# Shaping a minibinder against a DUF5615 protein

The target was a DUF5615 domain-containing protein from Uabimicrobium amorphum. Its site combined hydrophobic patches on helices with a strand offering backbone hydrogen bonds, bordered by charged residues.

Target sequence: MIQYYFDIHVFGPVYDSLTKLGIDVLRGQDDGKDETADQNLLRRATELKRVLVTADKDFFEIASDFQNRGEYFCGIVYYRPIDITIRNMIEDLQLIAQLSEPEELCNLITFLPIRH

Starting binder, 72 residues: PEEEALAELREIYRAVLAELKAVWQAAVRNGLSSDEIIDALERYQRKFYRALREFEEFLKDSNGDYFEDEFD

Here is the predicted structure of the unmutated complex.
């Protein structure tokens, strides 16, 4: 089952609900990384074998740089708060965690929502 | 029966993720901007979305009948 790393801006109800559903989520603020630069945040999530969940579009450029220099990352799930409800986010992250293997998500950015 | 339905969902999901990864890798290799990458991935993700939604609607129709007939 996929494990997640949430940046500090992901809403607490998403964290709470996924945790209650048995999905392993670590938040950046709980990892002491609430002021960490974006590329180091992606490296930290990858070090912990976690898929990073973020609303920061800058991660497309960061991930492209990783890919171009051959640096591995465990994957990124990108969302825009304006385009997704808390319920849809919980449902989609649960689906991704249950259906995916690490090899399928590594070195990839996935968009939410994936279901409607 | 549930195991076969889950395996089919799993295979559809895997195939689409493999396509998304190929699109991602080609876009980065070709030097596309972040906005161009987003556009390319969104088009392929909408295809995935449509396939997954159709599969879920198929399961919902079957599961609705199946769950309503749990006692037969």
């Amino acid at each position: 089952m996929i494990q997640y790393y949430f940046d500090i801006h992901v809403f607490g109800p998403v964290y709470d609900s996924l945790t209650k559903l048995g999905i392993d989520v670590l938040r950046g603020q709980d990892d002491g990384k609430d002021e960490t630069a974006d590329q180091n945040l992606l490296r930290r999530a990858t070090e912990l074998k976690r898929v990073l969940v973020t609303a920061d579009k800058d991660f497309f450029e960061i991930a492209s740089d990783f890919q171009n220099r051959g640096e591995y990352f465990c994957g990124i799930v990108y969302y825009r708060p304006i385009d997704i409800t808390i319920r849809n986010m919980i449902e989609d992250l649960q689906l991704i965690a249950q259906l995916s293997e690490p090899e399928e998500l590594c070195n990839l950015i996935t968009f939410l929502p994936i279901r409607h | 029966p549930e195991e076969e339905a889950l395996a089919e969902l799993r295979e559809i999901y895997r195939a689409v993720l493999a396509e998304l990864k190929a699109v991602w890798q080609a876009a980065v290799r070709n030097g596309l901007s972040s906005d161009e990458i987003i556009d390319a991935l969104e088009r392929y993700q909408r295809k995935f979305y449509r396939a997954l939604r159709e599969f879920e609607e198929f399961l919902k129709d079957s599961n609705g009948d199946y769950f309503e007939d749990e006692f037969d």

The binder's first helix ran from target L99 and the acidic E101 and E104, past L108, to A63. Its second helix covered target F60, F111 and I114. All structures and outcomes were computed rather than measured, reflecting how a structure prediction model judged each interface. Each variant was built on the best design so far, called the working design.

## 1. W24F and E56Q

Carrying W24F and E56Q, the binder was predicted to roughly match the starting design, which was retained. Binder W24 had packed against target A63, S64 and I109 and hydrogen-bonded to the N107 backbone. Phenylalanine kept only the A63 contact, a loss not reflected in the outcome. Binder position 56 grazed target R115 either way.

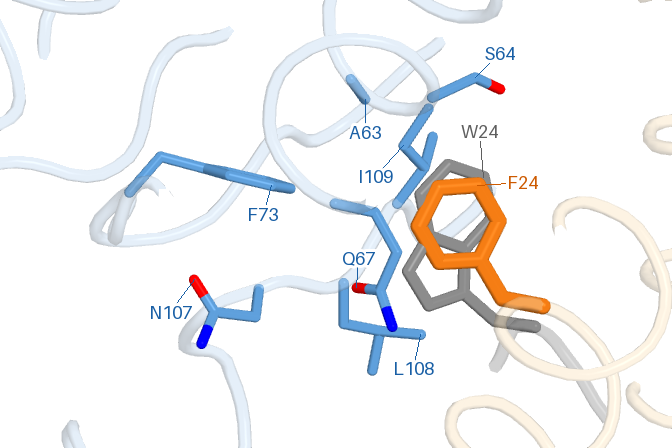
W24F near target A63, N107 and I109, with the old side chain gray, the new one orange and target residues blue. The close-ups each come from a single predicted structure, whose polar contacts are dashed; the text goes by what most predictions agree on, which may be fewer bonds.

## 2. Y13M

Y13M seemed favorable to predicted binding and entered the working design. In the first helix, tyrosine had touched target L99 and hydrogen-bonded to S100. Methionine gave up S100 and lay against L95 and L99, suggesting that a flexible, nonpolar chain suited this leucine patch better.

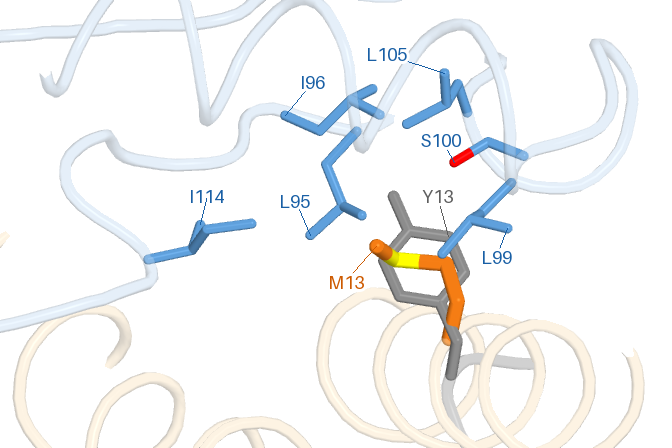
Y13M beside target L95, L99 and S100.

## 3. W24F and I38M

Predicted binding after W24F and I38M: improved, and both were kept. Binder F24 lost tryptophan's hydrogen bonds but packed against target A63, Q67 and N107 through I109. In the second helix, M38 retained isoleucine's partners, target K57, F60 and F111. Binder S34 and L41 replaced I37 against target F60, and binder D35 lost its salt bridge to target K57. Repacking around F60 may have helped, but neither change was tested alone.

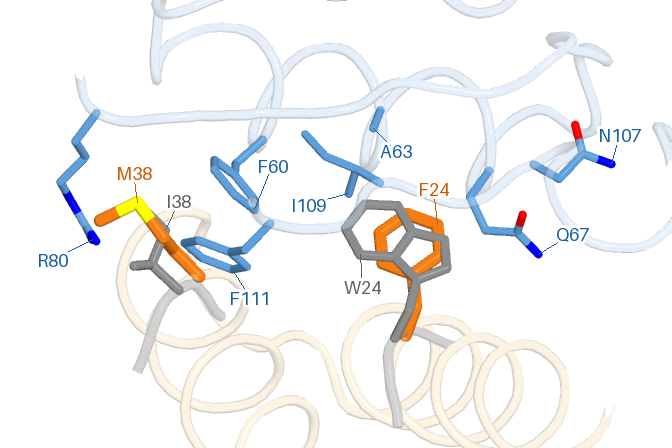
W24F and I38M among target F60, A63, I109 and F111.

## 4. D65P

D65P probably left the modelled binding about as tight and was not adopted. Proline restricts the backbone, but this binder loop position had no lasting target contact before or after.

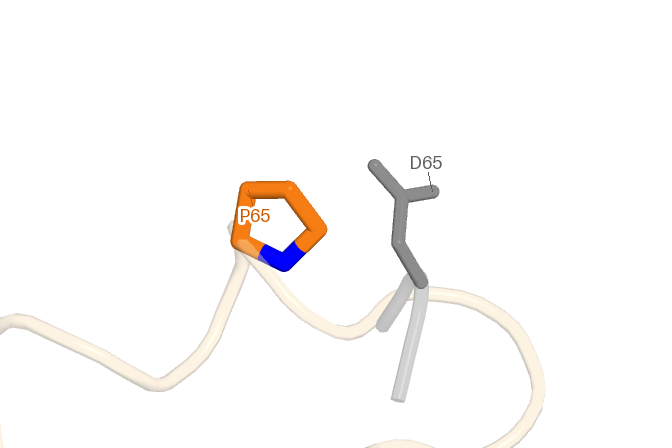
D65P, with the old binder laid onto the new pose and no target residue close enough to draw.

## 5. L6I and L20G

With L6I and L20G, the predicted interaction was weaker than the working design's, and both were dropped. Binder position 6 only brushed target L99 either way, whereas glycine removed most of binder L20's packing on target L108. Glycine also destabilizes helices, making L20G the likelier cause.

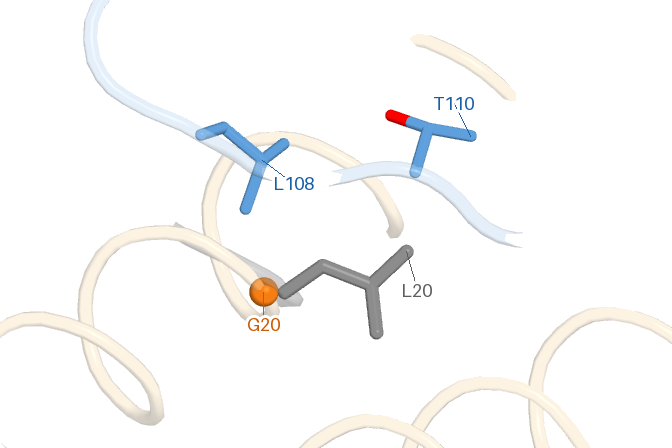
L20G beside target L108 and T110.

## 6. M13L and L20K

M13L and L20K appeared strongly unfavorable to predicted binding and were discarded. In the working design, M13 reached target L95, I96 and L99; branched leucine reached only L99. Binder K20 merely skimmed the target strand where leucine had rested on L108. Thinning two hydrophobic contacts together may explain the large loss.

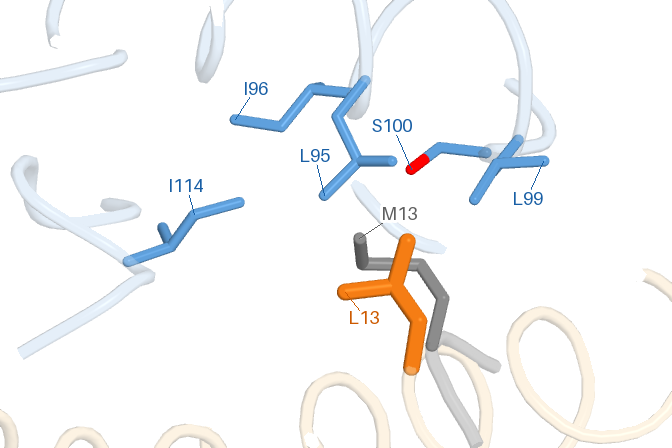
M13L near target L95, I96 and L99.

## 7. L17A and Y49D

Computed binding after L17A and Y49D: reduced, so the working design stood. Binder A17 kept target E104 but no longer reached L105. In the second helix, aspartate exchanged tyrosine's packing on target I114 for packing and a hydrogen bond with H116. Either lost hydrophobic contact could have been responsible.

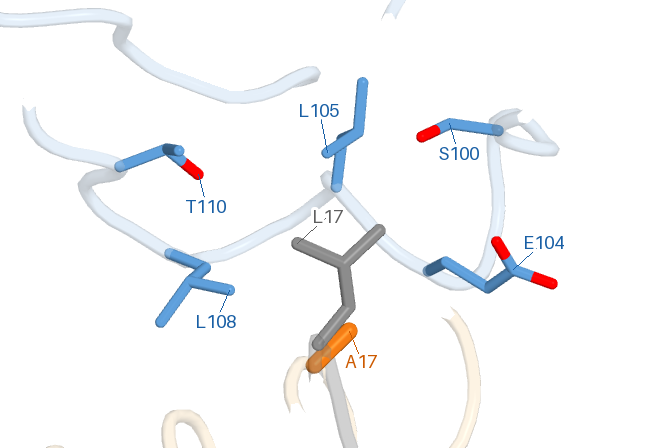
L17A beside target E104, L105 and L108.

## 8. R10Y, F24D and I37G

R10Y, F24D and I37G left the binder predicted to bind far less tightly, and none was kept. It could not be placed reliably, so only the old contacts offered clues. Binder R10 had formed a salt bridge with target E104, F24 had covered the patch around target A63 and I109, and I37 had been peripheral. Losing a charge pair, charging a packed position and loosening a helix with glycine could all have contributed.

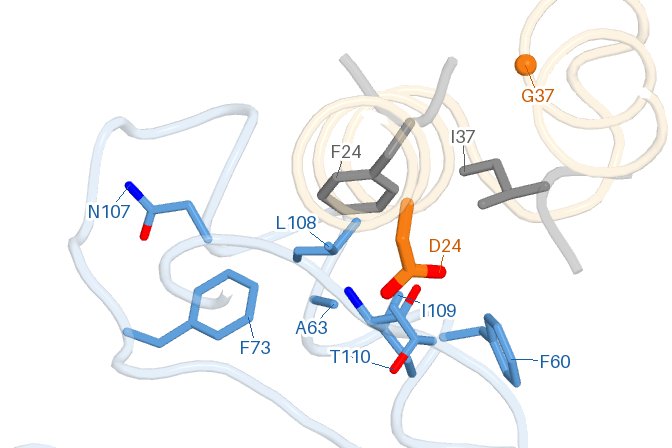
F24D and I37G laid onto the earlier design's pose, near target F60, A63 and I109.

## 9. L6N, L17A and E19L

Carrying L6N, L17A and E19L, the binder formed a stronger predicted interaction and became the working design. Binder N6 still grazed target L99, A17 again lost target L105, and position 19 made no stable contact. Elsewhere, binder L9 replaced M13 against target L95 and binder R14 gained a salt bridge to target E104, while F24 lost some packing. These mixed shifts did not clearly explain the gain, but alanine was evidently tolerated at position 17 in this combination.

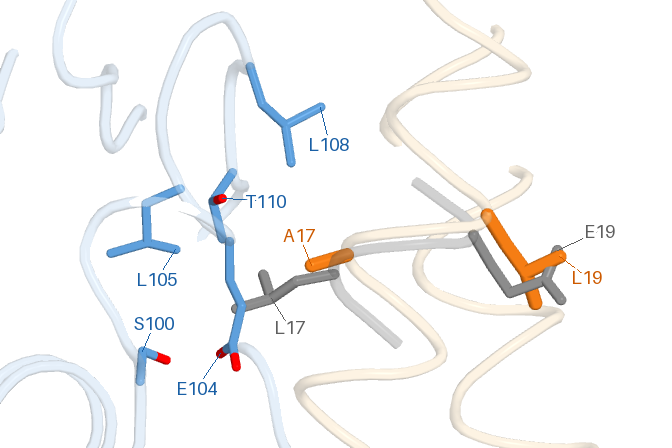
L17A and E19L with target E104, L105 and L108.

## 10. L20K

L20K alone seemed unfavorable to predicted binding and was set aside. Lysine kept leucine's contact with target L108 and added a hydrogen bond to the I109 backbone. That bond perhaps failed to repay the cost of partly burying a charge. Together with the glycine variant, this suggested a need for nonpolar bulk here.

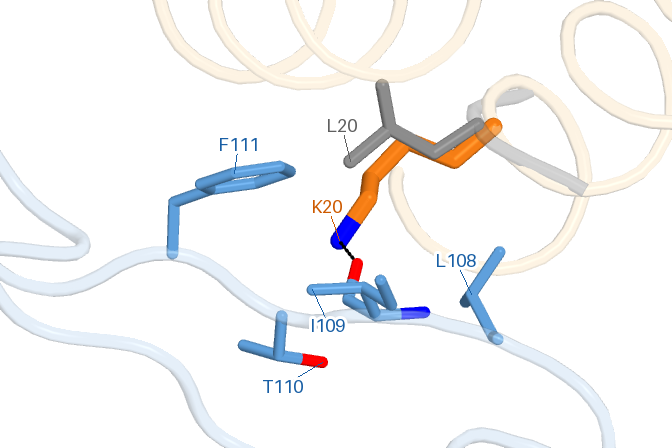
L20K beside target L108, I109, T110 and F111.

## 11. D65P and E68D

Modelled binding after D65P and E68D: essentially unchanged, and neither was retained. Both binder loop positions lacked persistent target contacts before and after, so stiffening one and shortening the other presumably mattered little.

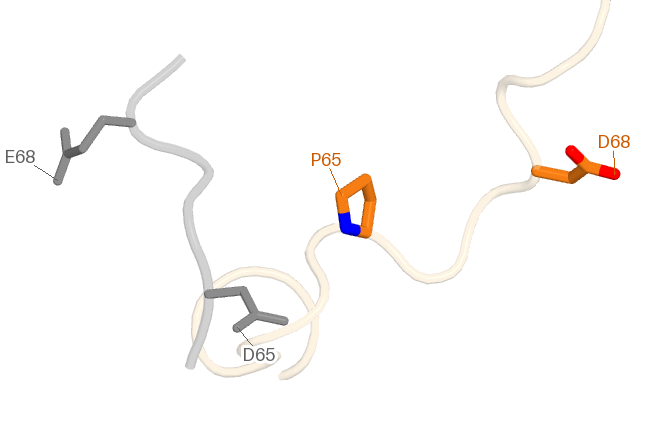
D65P and E68D, with the old binder laid onto the new pose and no target residue in range.

## 12. Y66T

Y66T probably left predicted affinity where it was and was not carried forward. Neither the aromatic ring nor the smaller threonine engaged the target steadily from this loop.

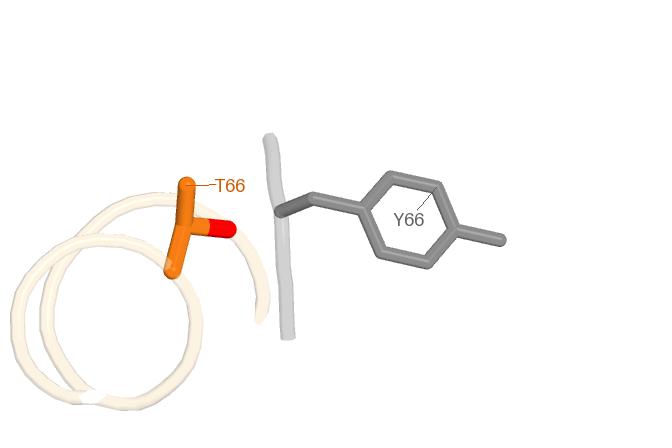
Y66T, with no target residue near enough to show.

## 13. R14K, V28I and Y49E

With R14K, V28I and Y49E, the predicted interaction about matched that of the working design, which stayed. Binder K14 touched target E104 without arginine's salt bridge. Binder I28 kept target S64 and Q67 but lost N68. Binder E49 traded target I114 for packing and a backbone hydrogen bond with R115. Unless opposing effects cancelled, these positions had some latitude, and negative charge at position 49 was not by itself enough to explain variant 7.

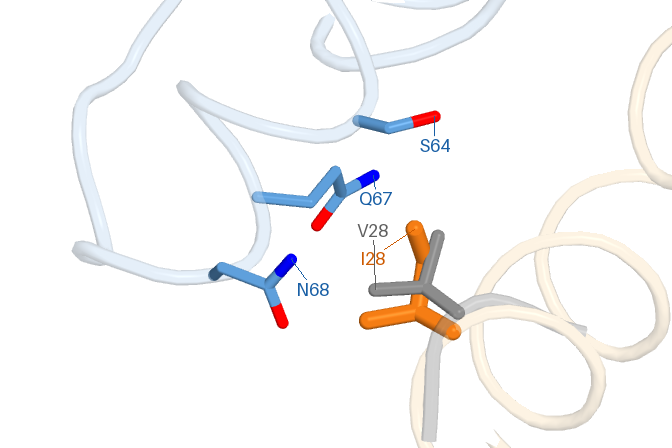
V28I beside target S64, Q67 and N68.

## 14. L41N, E42R and Q45D

Placed in the working design, L41N, E42R and Q45D appeared to weaken computed binding and were rejected. Binder L41 had packed against target F60, I109 and F111; asparagine packed only against F111, though it hydrogen-bonded to the I109 backbone. Reversing the charge at position 42 swapped a salt bridge with target R80 for one with D83, leaving a like charge nearby either way. The shorter D45 lost glutamine's packing and backbone hydrogen bond with target F111. Poorer coverage of this aromatic patch was a plausible cause, though no change was isolated.

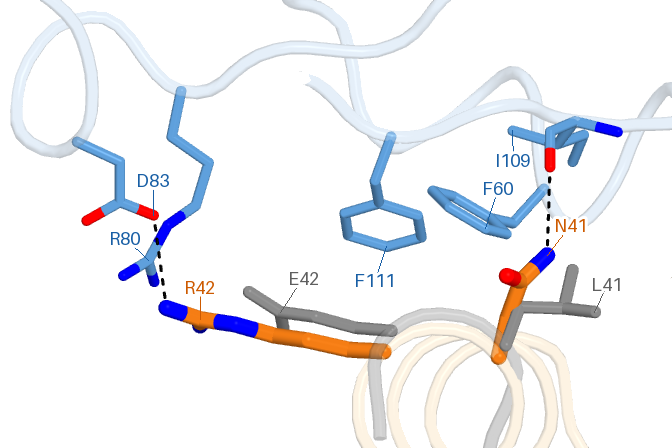
E42R and L41N among target F60, R80, D83 and F111.

## 15. R10E and R14L

Predicted binding after R10E and R14L: greatly reduced, and both were discarded. Both binder arginines had formed salt bridges with target E104, and R10 also with E101. No reliable arrangement emerged for the variant. Removing both positive charges and adding a negative one likely turned attraction to this acidic patch into repulsion.

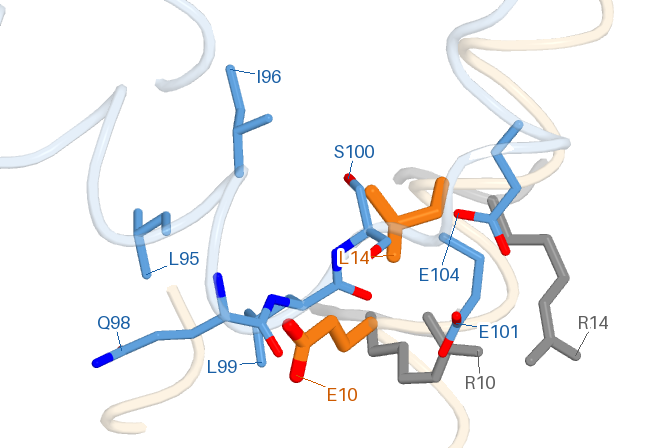
R10E and R14L laid onto the earlier design's pose, near target L99, E101 and E104.

## 16. F67A

F67A was expected to leave the binder holding about as tightly and was not kept. This loop position had no sustained target contact with or without its ring.

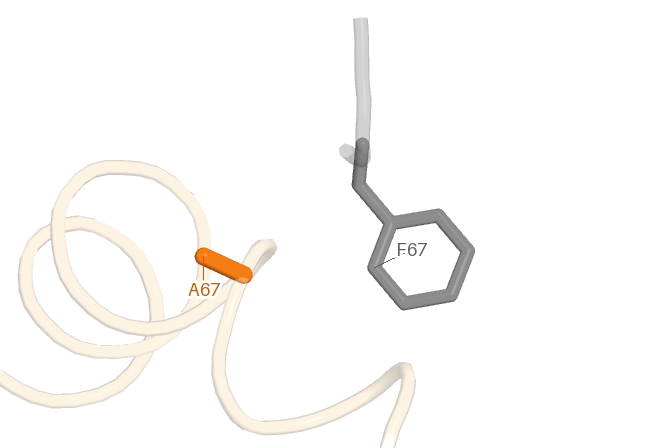
F67A, with the old binder laid onto the new pose and no target residue close enough to draw.

## What this target wants from a binder

The best design was variant 9, carrying L6N, Y13M, L17A, E19L, W24F and I38M. It was predicted to bind far better than the start, with a confidently modelled interface.

Final sequence: PEEEANAELREIMRAVAALLKAVFQAAVRNGLSSDEIMDALERYQRKFYRALREFEEFLKDSNGDYFEDEFD

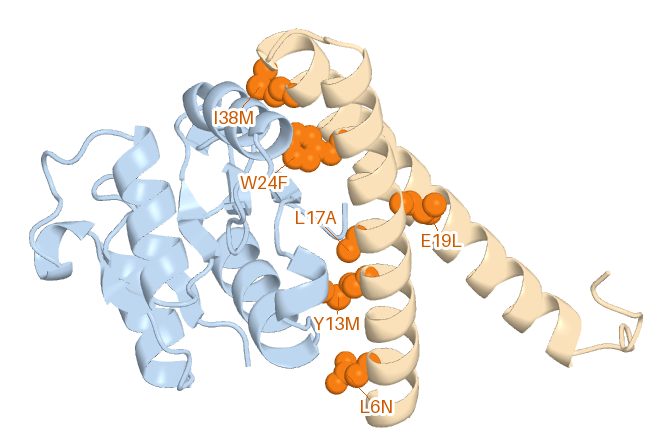
The final complex, with the target pale blue, the binder pale orange and side chains that differ from the start as orange spheres.

On the binder's first helix, the predictions favored positive residues at positions 10 and 14 facing target E101 and E104, methionine at 13 against the patch around target L99, leucine at 20 on target L108, and an aromatic ring at 24 beside target A63. Binder K21 hydrogen-bonded to the backbone of target E103 and C106 but was never varied.

On the second helix, they favored nonpolar M38 and L41 over target F60 and F111, with binder E42 pairing with target R80 and binder Q45 reaching the F111 backbone, although this evidence came from grouped changes. Positions 17, 28 and 49 appeared more permissive, and the loop changes made little difference.

The predictions argued against glycine or lysine at position 20, and against combinations that put polar or charged residues at 24 or 41 or stripped the positive charge facing the target's acidic patch.